# Nanobody variants against an SMI1/KNR4 family protein

Target, an SMI1/KNR4 family protein from Comamonadaceae: MEQPSSSPTVRLDEAALRAIASAYPGLAADYLAYLRDTGWGESASGCMIYSAPVPAHEIYGPDAALGGKLLLGDDFQGHCLGYDLQARCYGEVSPEGLWQPWPADQGLASYVA

Starting nanobody, numbered sequentially rather than by an antibody scheme: QWQLVESGGGLVQAGGSLRLSCTASGFTISNRLMGWYRQTAGNEREWVAFINDGGETVYADSVKGRFTISRDNAKNTVYLQMNSLKPEDTAVYYCAALPGPRFSHAHWGQGTPVTVSS

Modelled complex:
């Protein structure tokens, strides 16, 4: 089937992708490819993928020990998908602001598919 | 302390218009993805429209061309202009903020009911 009837995603153009990559050196390539090829919005799994990373400290405050972590999406239940720029891995941030890293080889596909 | 409060719903004739508002308190919307969902009796909530922090929008096919989402960051408010309303638009409309406020599982308001009659 050529298109999902309820796909609510908007692909980013090259200028927007370059701006994100420039702002966050080391951000995962599969995340940037997803924004280019599928786009921001509600993913096939039902989780939201944001149109740009949100620094975790802007949500949870500077004292939450989330330095270097970005929020990339959420499940509508208060758990966020995140990315650790130093460790270069995905993970999750609980509503309380607790970081749970994923295995280093686990990519975005397990969240969006 | 944080809230999303939807307003502007009501009873309207088919073909009519309504403008819904959603005002956030306890947090700012300026760096957040904002959206509207709706729920009819006995059904799951369905998304209606989203608007990102840069003003780009996405709409469900069922409302495209009839509904317009907008934001006013200075008023901490998101709007849904609903035109050419149909009876199938009858639902409770909910505003959403993403990411949600810290220490919260809920990022929905209480909703504002809209009834479209013939």
């Amino acid at each position: 089937m050529e298109q999902p009837s309820s796909s609510p995603t908007v692909r980013l153009d090259e200028a927007a992708l370059r701006a994100i990559a420039s702002a966050y050196p080391g951000l995962a390539a599969d995340y940037l490819a997803y924004l280019r090829d599928t786009g921001w919005g509600e993913s096939a799994s039902g989780c939201m993928i944001y149109s740009a990373p949100v620094p975790a400290h802007e949500i949870y405050g500077p004292d939450a020990a989330l330095g270097g972590k970005l929020l990339l999406g959420d499940d509508f239940q208060g758990h966020c998908l995140g990315y650790d720029l130093q460790a270069r891995c995905y993970g999750e941030v609980s509503p309380e602001g607790l970081w749970q890293p994923w295995p280093a080889d686990q990519g975005l596909a397990s969240y969006v598919a | 302390q944080w809230q999303l409060v939807e307003s502007g719903g009501g009873l309207v004739q088919a073909g009519g218009s309504l403008r819904l508002s959603c005002t956030a308190s306890g947090f700012t919307i300026s760096n957040r993805l904002m959206g509207w969902y709706r729920q009819t009796a006995g059904n799951e909530r369905e998304w209606v429209a989203f608007i990102n922090d840069g003003g780009e929008t996405v709409y469900a096919d069922s409302v495209k061309g009839r509904f317009t989402i907008s934001r006013d960051n200075a008023k901490n408010t998101v709007y849904l202009q609903m035109n050419s309303l149909k009876p199938e638009d009858t639902a409770v409309y909910y505003c959403a903020a993403l990411p949600g406020p810290r220490f919260s599982h809920a990022h929905w308001g209480q909703g504002t009911p809209v009834t479209v009659s013939s």

All structures, and all effects on binding, were computed rather than measured.

## CDR3 and CDR1

The first step, p.Pro99Met, replaced a CDR3 proline that lay against the target's Tyr50, Val54, Ile59 and Leu71. Predicted binding trailed far behind that of the starting design, which remained the baseline. The variant could not be placed reliably, perhaps because this hydrophobic patch suits a compact, rigid ring.

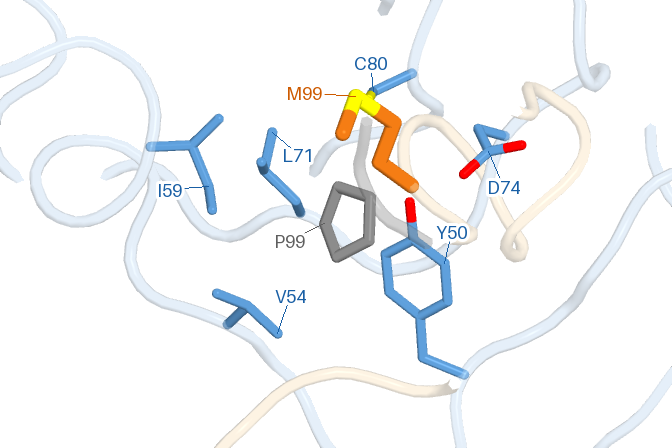
The p.Pro99Met variant on the baseline pose, with the old side chain gray, the new one orange and target residues, including Tyr50 and Leu71, blue. Dashes in these pictures mark polar contacts in a single prediction; some don't hold up in repeat predictions, and the text doesn't count them.

Next, p.Leu33Phe/p.Pro99Lys changed the same proline and a CDR1 leucine that touched target Trp40 and Met48. The predicted effect was much weaker binding. No dependable pose emerged; burying a lysine could be costly, although neither swap was tested alone.

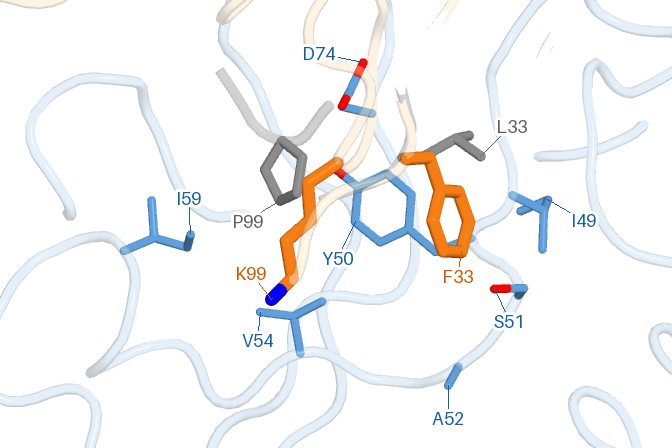
The p.Leu33Phe/p.Pro99Lys variant on the baseline pose, near target Tyr50, Val54 and Ile59.

In CDR1, p.Arg32Ile/p.Leu33Val altered that leucine and an arginine that grazed target Ile59. With these swaps included, the binder was expected to underperform the baseline badly. Its position on the target was uncertain, leaving no contacts to explain why.

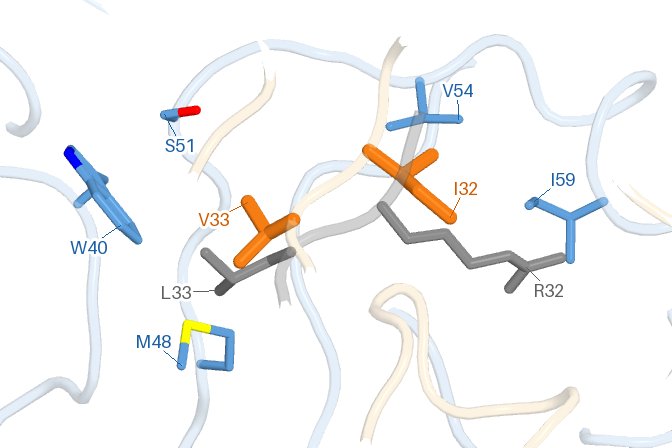
The p.Arg32Ile/p.Leu33Val swaps beside target Trp40, Met48 and Ile59.

## CDR2 and the middle of CDR3

The swap p.Phe50Val removed a CDR2 ring that rested on target Trp40 and Met48. In the model, this mutant looked like an improvement, and it became the baseline. Val50 retained Trp40 and binder Val58 gained target Gly41, while binder Leu33 lost Trp40 and Met48. The smaller side chain may have let CDR2 settle differently, but the contacts did not clearly explain the gain.

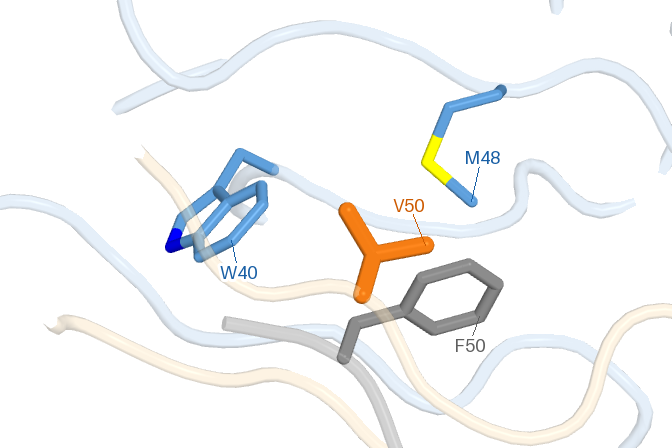
The p.Phe50Val swap beside target Trp40 and Met48.

In CDR3, p.Gly100Trp/p.Phe103Leu replaced a glycine that brushed target Ile59 and a phenylalanine that skimmed Gly78 and Pro95. Predicted binding surpassed that of the baseline, and both swaps were carried forward. Trp100 only just reached target Gly78, and Leu103 lightly met Tyr60, Pro95 and Glu96, offering no evident cause.

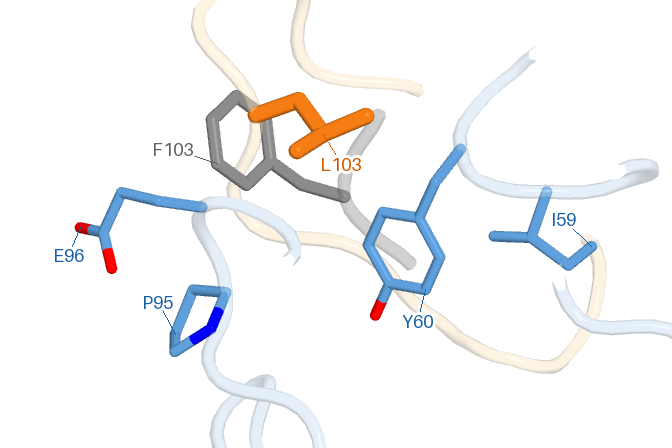
The p.Phe103Leu swap near target Tyr60, Pro95 and Glu96, with the previous binder overlaid on the new pose.

The step p.Val50Leu/p.Leu103Ile revisited that leucine and the valine on target Trp40. Its computed effect was much weaker binding. Leu50 added target Met48 and Ile103 settled against Pro95 and Glu96, but binder Trp47, Val58 and Pro99 lost target Met48, Gly41 and Cys80, respectively. Closer local packing may have displaced other parts of the interface.

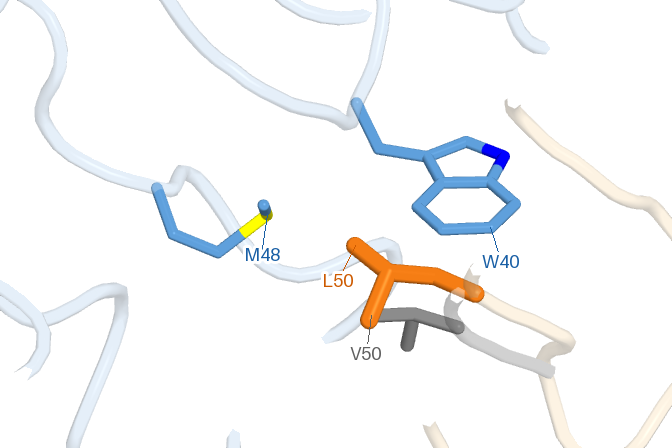
The p.Val50Leu swap beside target Trp40 and Met48.

In p.Val50Phe/p.Glu56Gln/p.Val58Ile/p.Arg102Ala, all three outgoing CDR2 residues touched target Trp40, with Val58 also meeting Thr9, Val10 and Gly41. CDR3's Arg102 grazed target Gln77, Gly78 and Pro95. With these swaps included, the binder was expected to outbind the baseline, and all four were kept.

The restored Phe50 spanned target Trp40, Met48 and Phe76. Gln56 lay against target Val10 and hydrogen-bonded to Trp40 and the Arg11 backbone. Ile58 covered target Pro8, Thr9 and Trp40, while Ala102 fitted against Tyr60 and Pro95. New hydrogen bonds and nonpolar packing plausibly contributed, but no single swap could be credited, particularly as valine had earlier outranked phenylalanine at position 50.

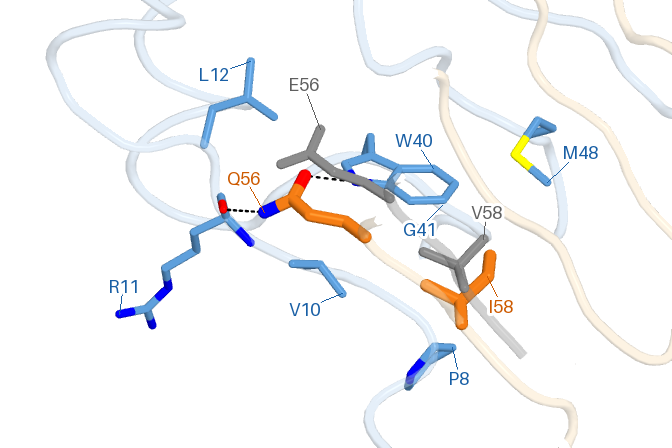
The p.Glu56Gln/p.Val58Ile swaps near target Pro8, Val10, Arg11 and Trp40.

## The base of CDR3 and neighboring loops

The swap p.Leu98Asp replaced a CDR3 leucine lying on target Met48, Tyr50 and Phe76. In the model, this mutant looked like a step backward. Asp98 held no lasting contact, and binder Asn52 lost its hydrogen bond to target Ser51. A carboxylate probably suited this nonpolar surface poorly, and new polar contacts, including a salt bridge from binder Arg32 to target Glu58, did not compensate.

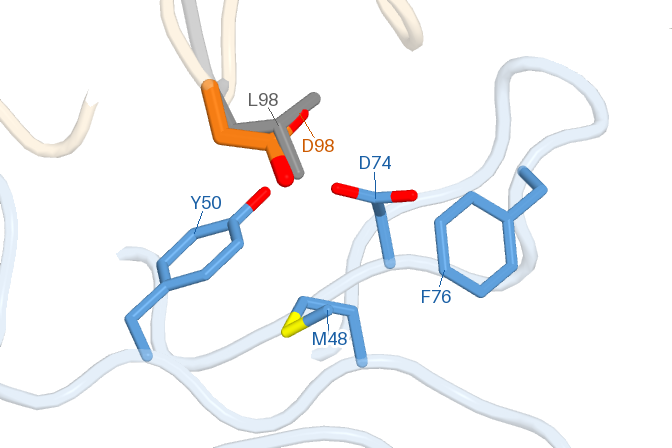
The p.Leu98Asp swap beside target Met48, Tyr50 and Phe76.

The step p.Arg32Pro/p.Asn52Ser/p.Leu98Gln/p.Leu103Phe changed that leucine again, along with Arg32 near target Ile59, Asn52 on target Trp40 and Ser51, and Leu103, now without a stable partner. Predicted binding fell far short of the baseline's. Gln98 kept only target Tyr50, Ser52 lacked the Ser51 hydrogen bond, and Pro32 and Phe103 made little or no contact. Lost packing, the missing bond or a proline-distorted CDR1 could each have contributed.

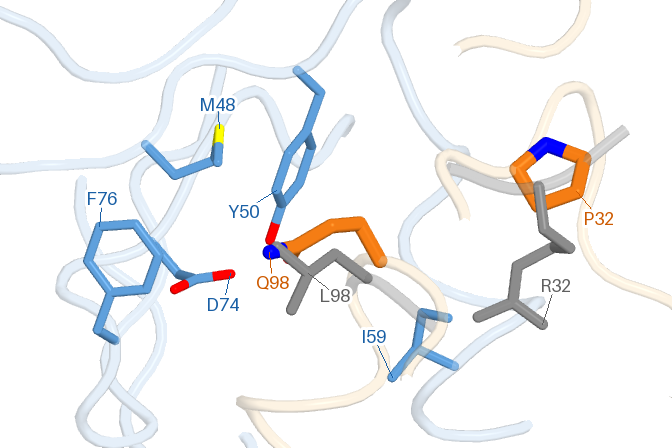
The p.Arg32Pro/p.Leu98Gln swaps near target Met48, Tyr50 and Ile59.

## Around target Trp40

The swap p.Gln56Ile replaced the CDR2 amide bonded to target Trp40 and the Arg11 backbone. The predicted effect was a large loss of binding. Ile56 still touched target Val10 and Trp40 but formed neither hydrogen bond, and binder Phe50, Ile58 and Leu98 each lost some packing. The amide therefore appeared to help position the wider interface.

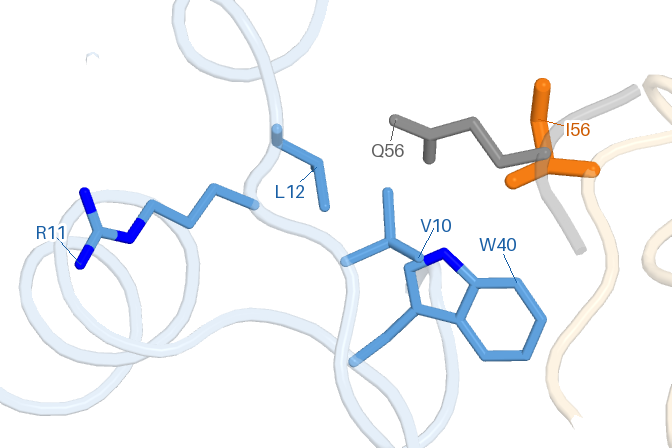
The p.Gln56Ile swap beside target Val10, Arg11 and Trp40.

Next, p.Phe50Glu exchanged the ring spanning target Trp40, Met48 and Phe76 for an acid. A binder carrying it was expected to perform far below the baseline. Glu50 kept only Met48, and the hydrogen bonds from binder Trp47 to target Glu42 and from Gln56 to target Arg11 disappeared. Placing a charge among hydrophobic residues was the probable cost.

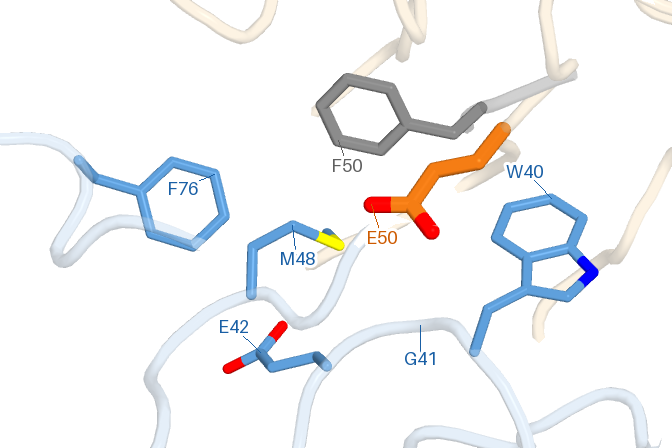
The p.Phe50Glu swap among target Trp40, Glu42, Met48 and Phe76.

## CDR3 near target Ile59 and Tyr60

The pair p.Pro99Ala/p.Ala102Ser altered the proline in its hydrophobic patch and the alanine on target Tyr60 and Pro95. As modelled, the mutant looked like a setback. Ala99 kept target Tyr50 and Ile59 but lost Val54 and Leu71, and Ser102 had no persistent contact. Reduced nonpolar coverage at either site could account for this.

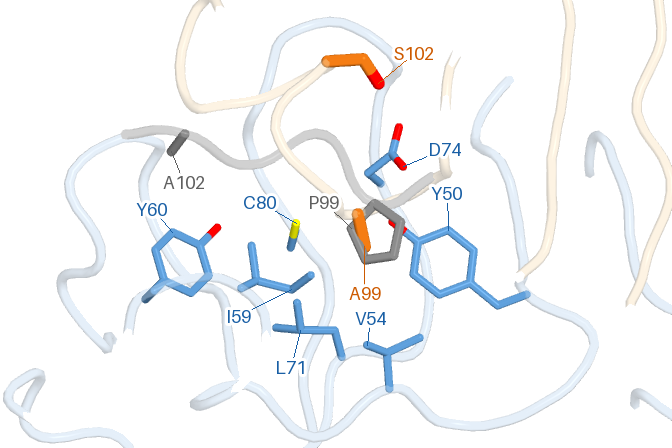
The p.Pro99Ala/p.Ala102Ser swaps near target Tyr50, Val54, Tyr60 and Leu71.

The swap p.Ala102Lys changed that alanine alone. Predicted binding resembled that of the baseline, which was retained. Lys102 only skimmed target Tyr60 and Pro95, suggesting that close packing there was dispensable.

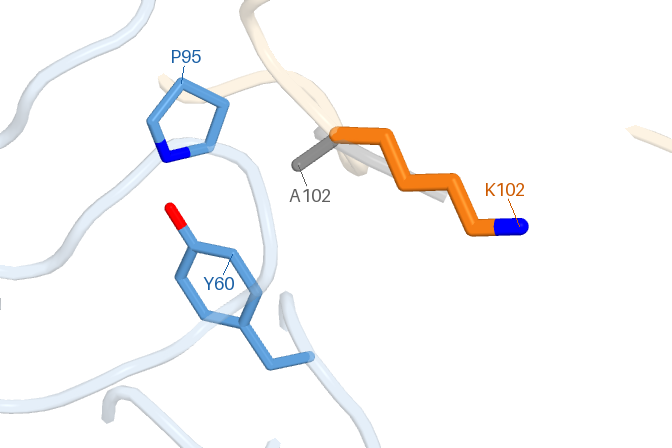
The p.Ala102Lys swap beside target Tyr60 and Pro95.

## The CDR2 and CDR3 contact surfaces

The step p.Phe50Leu/p.Asn52Leu/p.Thr57Ile/p.Pro99Asp changed two CDR2 residues on target Trp40, a threonine grazing Val10 and Trp40, and the proline on Tyr50. The modelled effect was far weaker binding. No reliable pose was obtained; an acid facing the proline's hydrophobic patch was one of several possible causes.

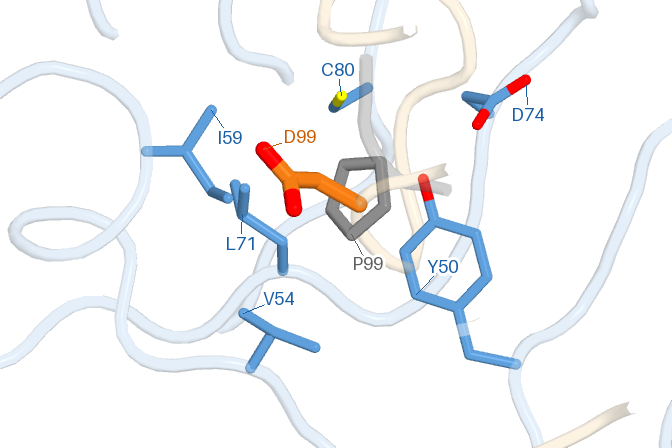
The p.Pro99Asp swap, overlaid on the baseline pose, near target Tyr50, Leu71 and Asp74.

The pair p.Leu98Phe/p.Pro99Tyr put aromatic rings at two CDR3 positions that touched target Tyr50. With both included, the binder was expected to underperform the baseline by a wide margin. It could not be positioned with confidence, possibly because the rings were too bulky for the site.

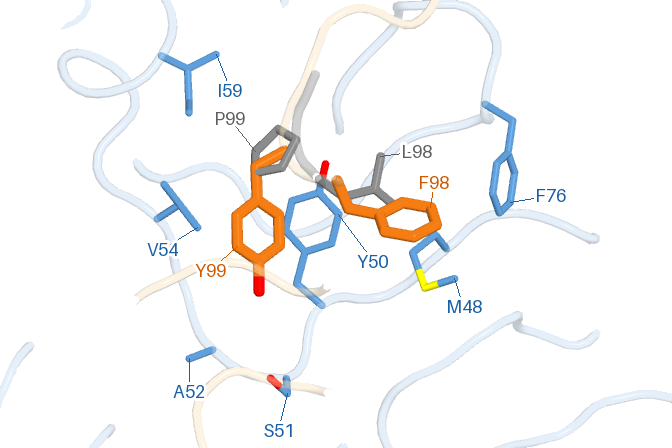
The p.Leu98Phe/p.Pro99Tyr swaps near target Met48, Tyr50, Ile59 and Phe76.

The swap p.Ile58Ser replaced the CDR2 isoleucine covering target Pro8, Thr9 and Trp40. In the model, this mutant looked like a large step backward. Ser58 made only glancing contacts, and the binder's framework Trp47 lost its packing against target Glu42 and Phe76. A small polar side chain probably left this surface poorly covered.

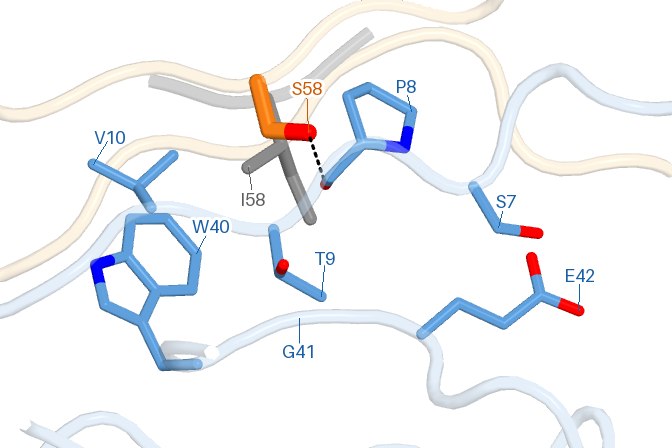
The p.Ile58Ser swap beside target Pro8, Thr9, Val10 and Trp40.

## The whole interface

The best design came from the seventh step and differed from the start by p.Glu56Gln/p.Val58Ile/p.Gly100Trp/p.Arg102Ala/p.Phe103Leu. Its predicted binding was far better than the start's, and its interface was modelled with confidence.

Final sequence: QWQLVESGGGLVQAGGSLRLSCTASGFTISNRLMGWYRQTAGNEREWVAFINDGGQTIYADSVKGRFTISRDNAKNTVYLQMNSLKPEDTAVYYCAALPWPALSHAHWGQGTPVTVSS

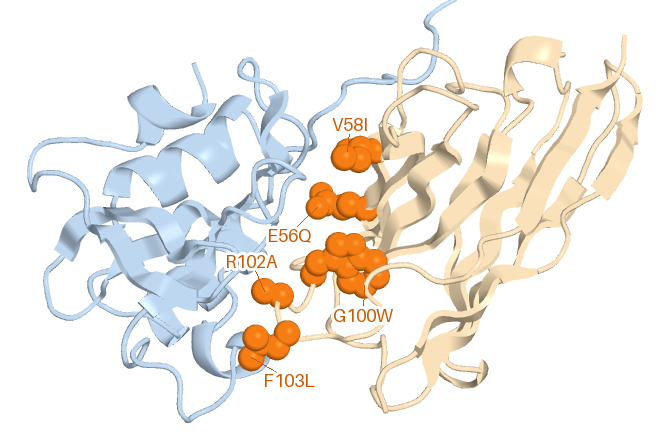
The final complex, with the target pale blue, the binder pale orange and side chains that differ from the start as orange spheres.

The predictions favored a binder covering two hydrophobic areas. Around target Trp40, they preferred a branched nonpolar residue at binder position 58 and a hydrogen-bonding glutamine at 56. Position 50 accommodated valine or phenylalanine, and Asn52 supplied a hydrogen bond, although its value was never isolated. Around target Tyr50, they favored leucine at binder position 98 and proline at 99; every variant lacking that proline ranked lower. Binder Leu33, Tyr37 and Trp47 added surrounding contacts, while position 102 tolerated alanine or lysine.

The predictions argued against acids at binder positions 50 and 98, a purely nonpolar residue at 56, a small polar one at 58, and long, bulky or charged side chains at 99.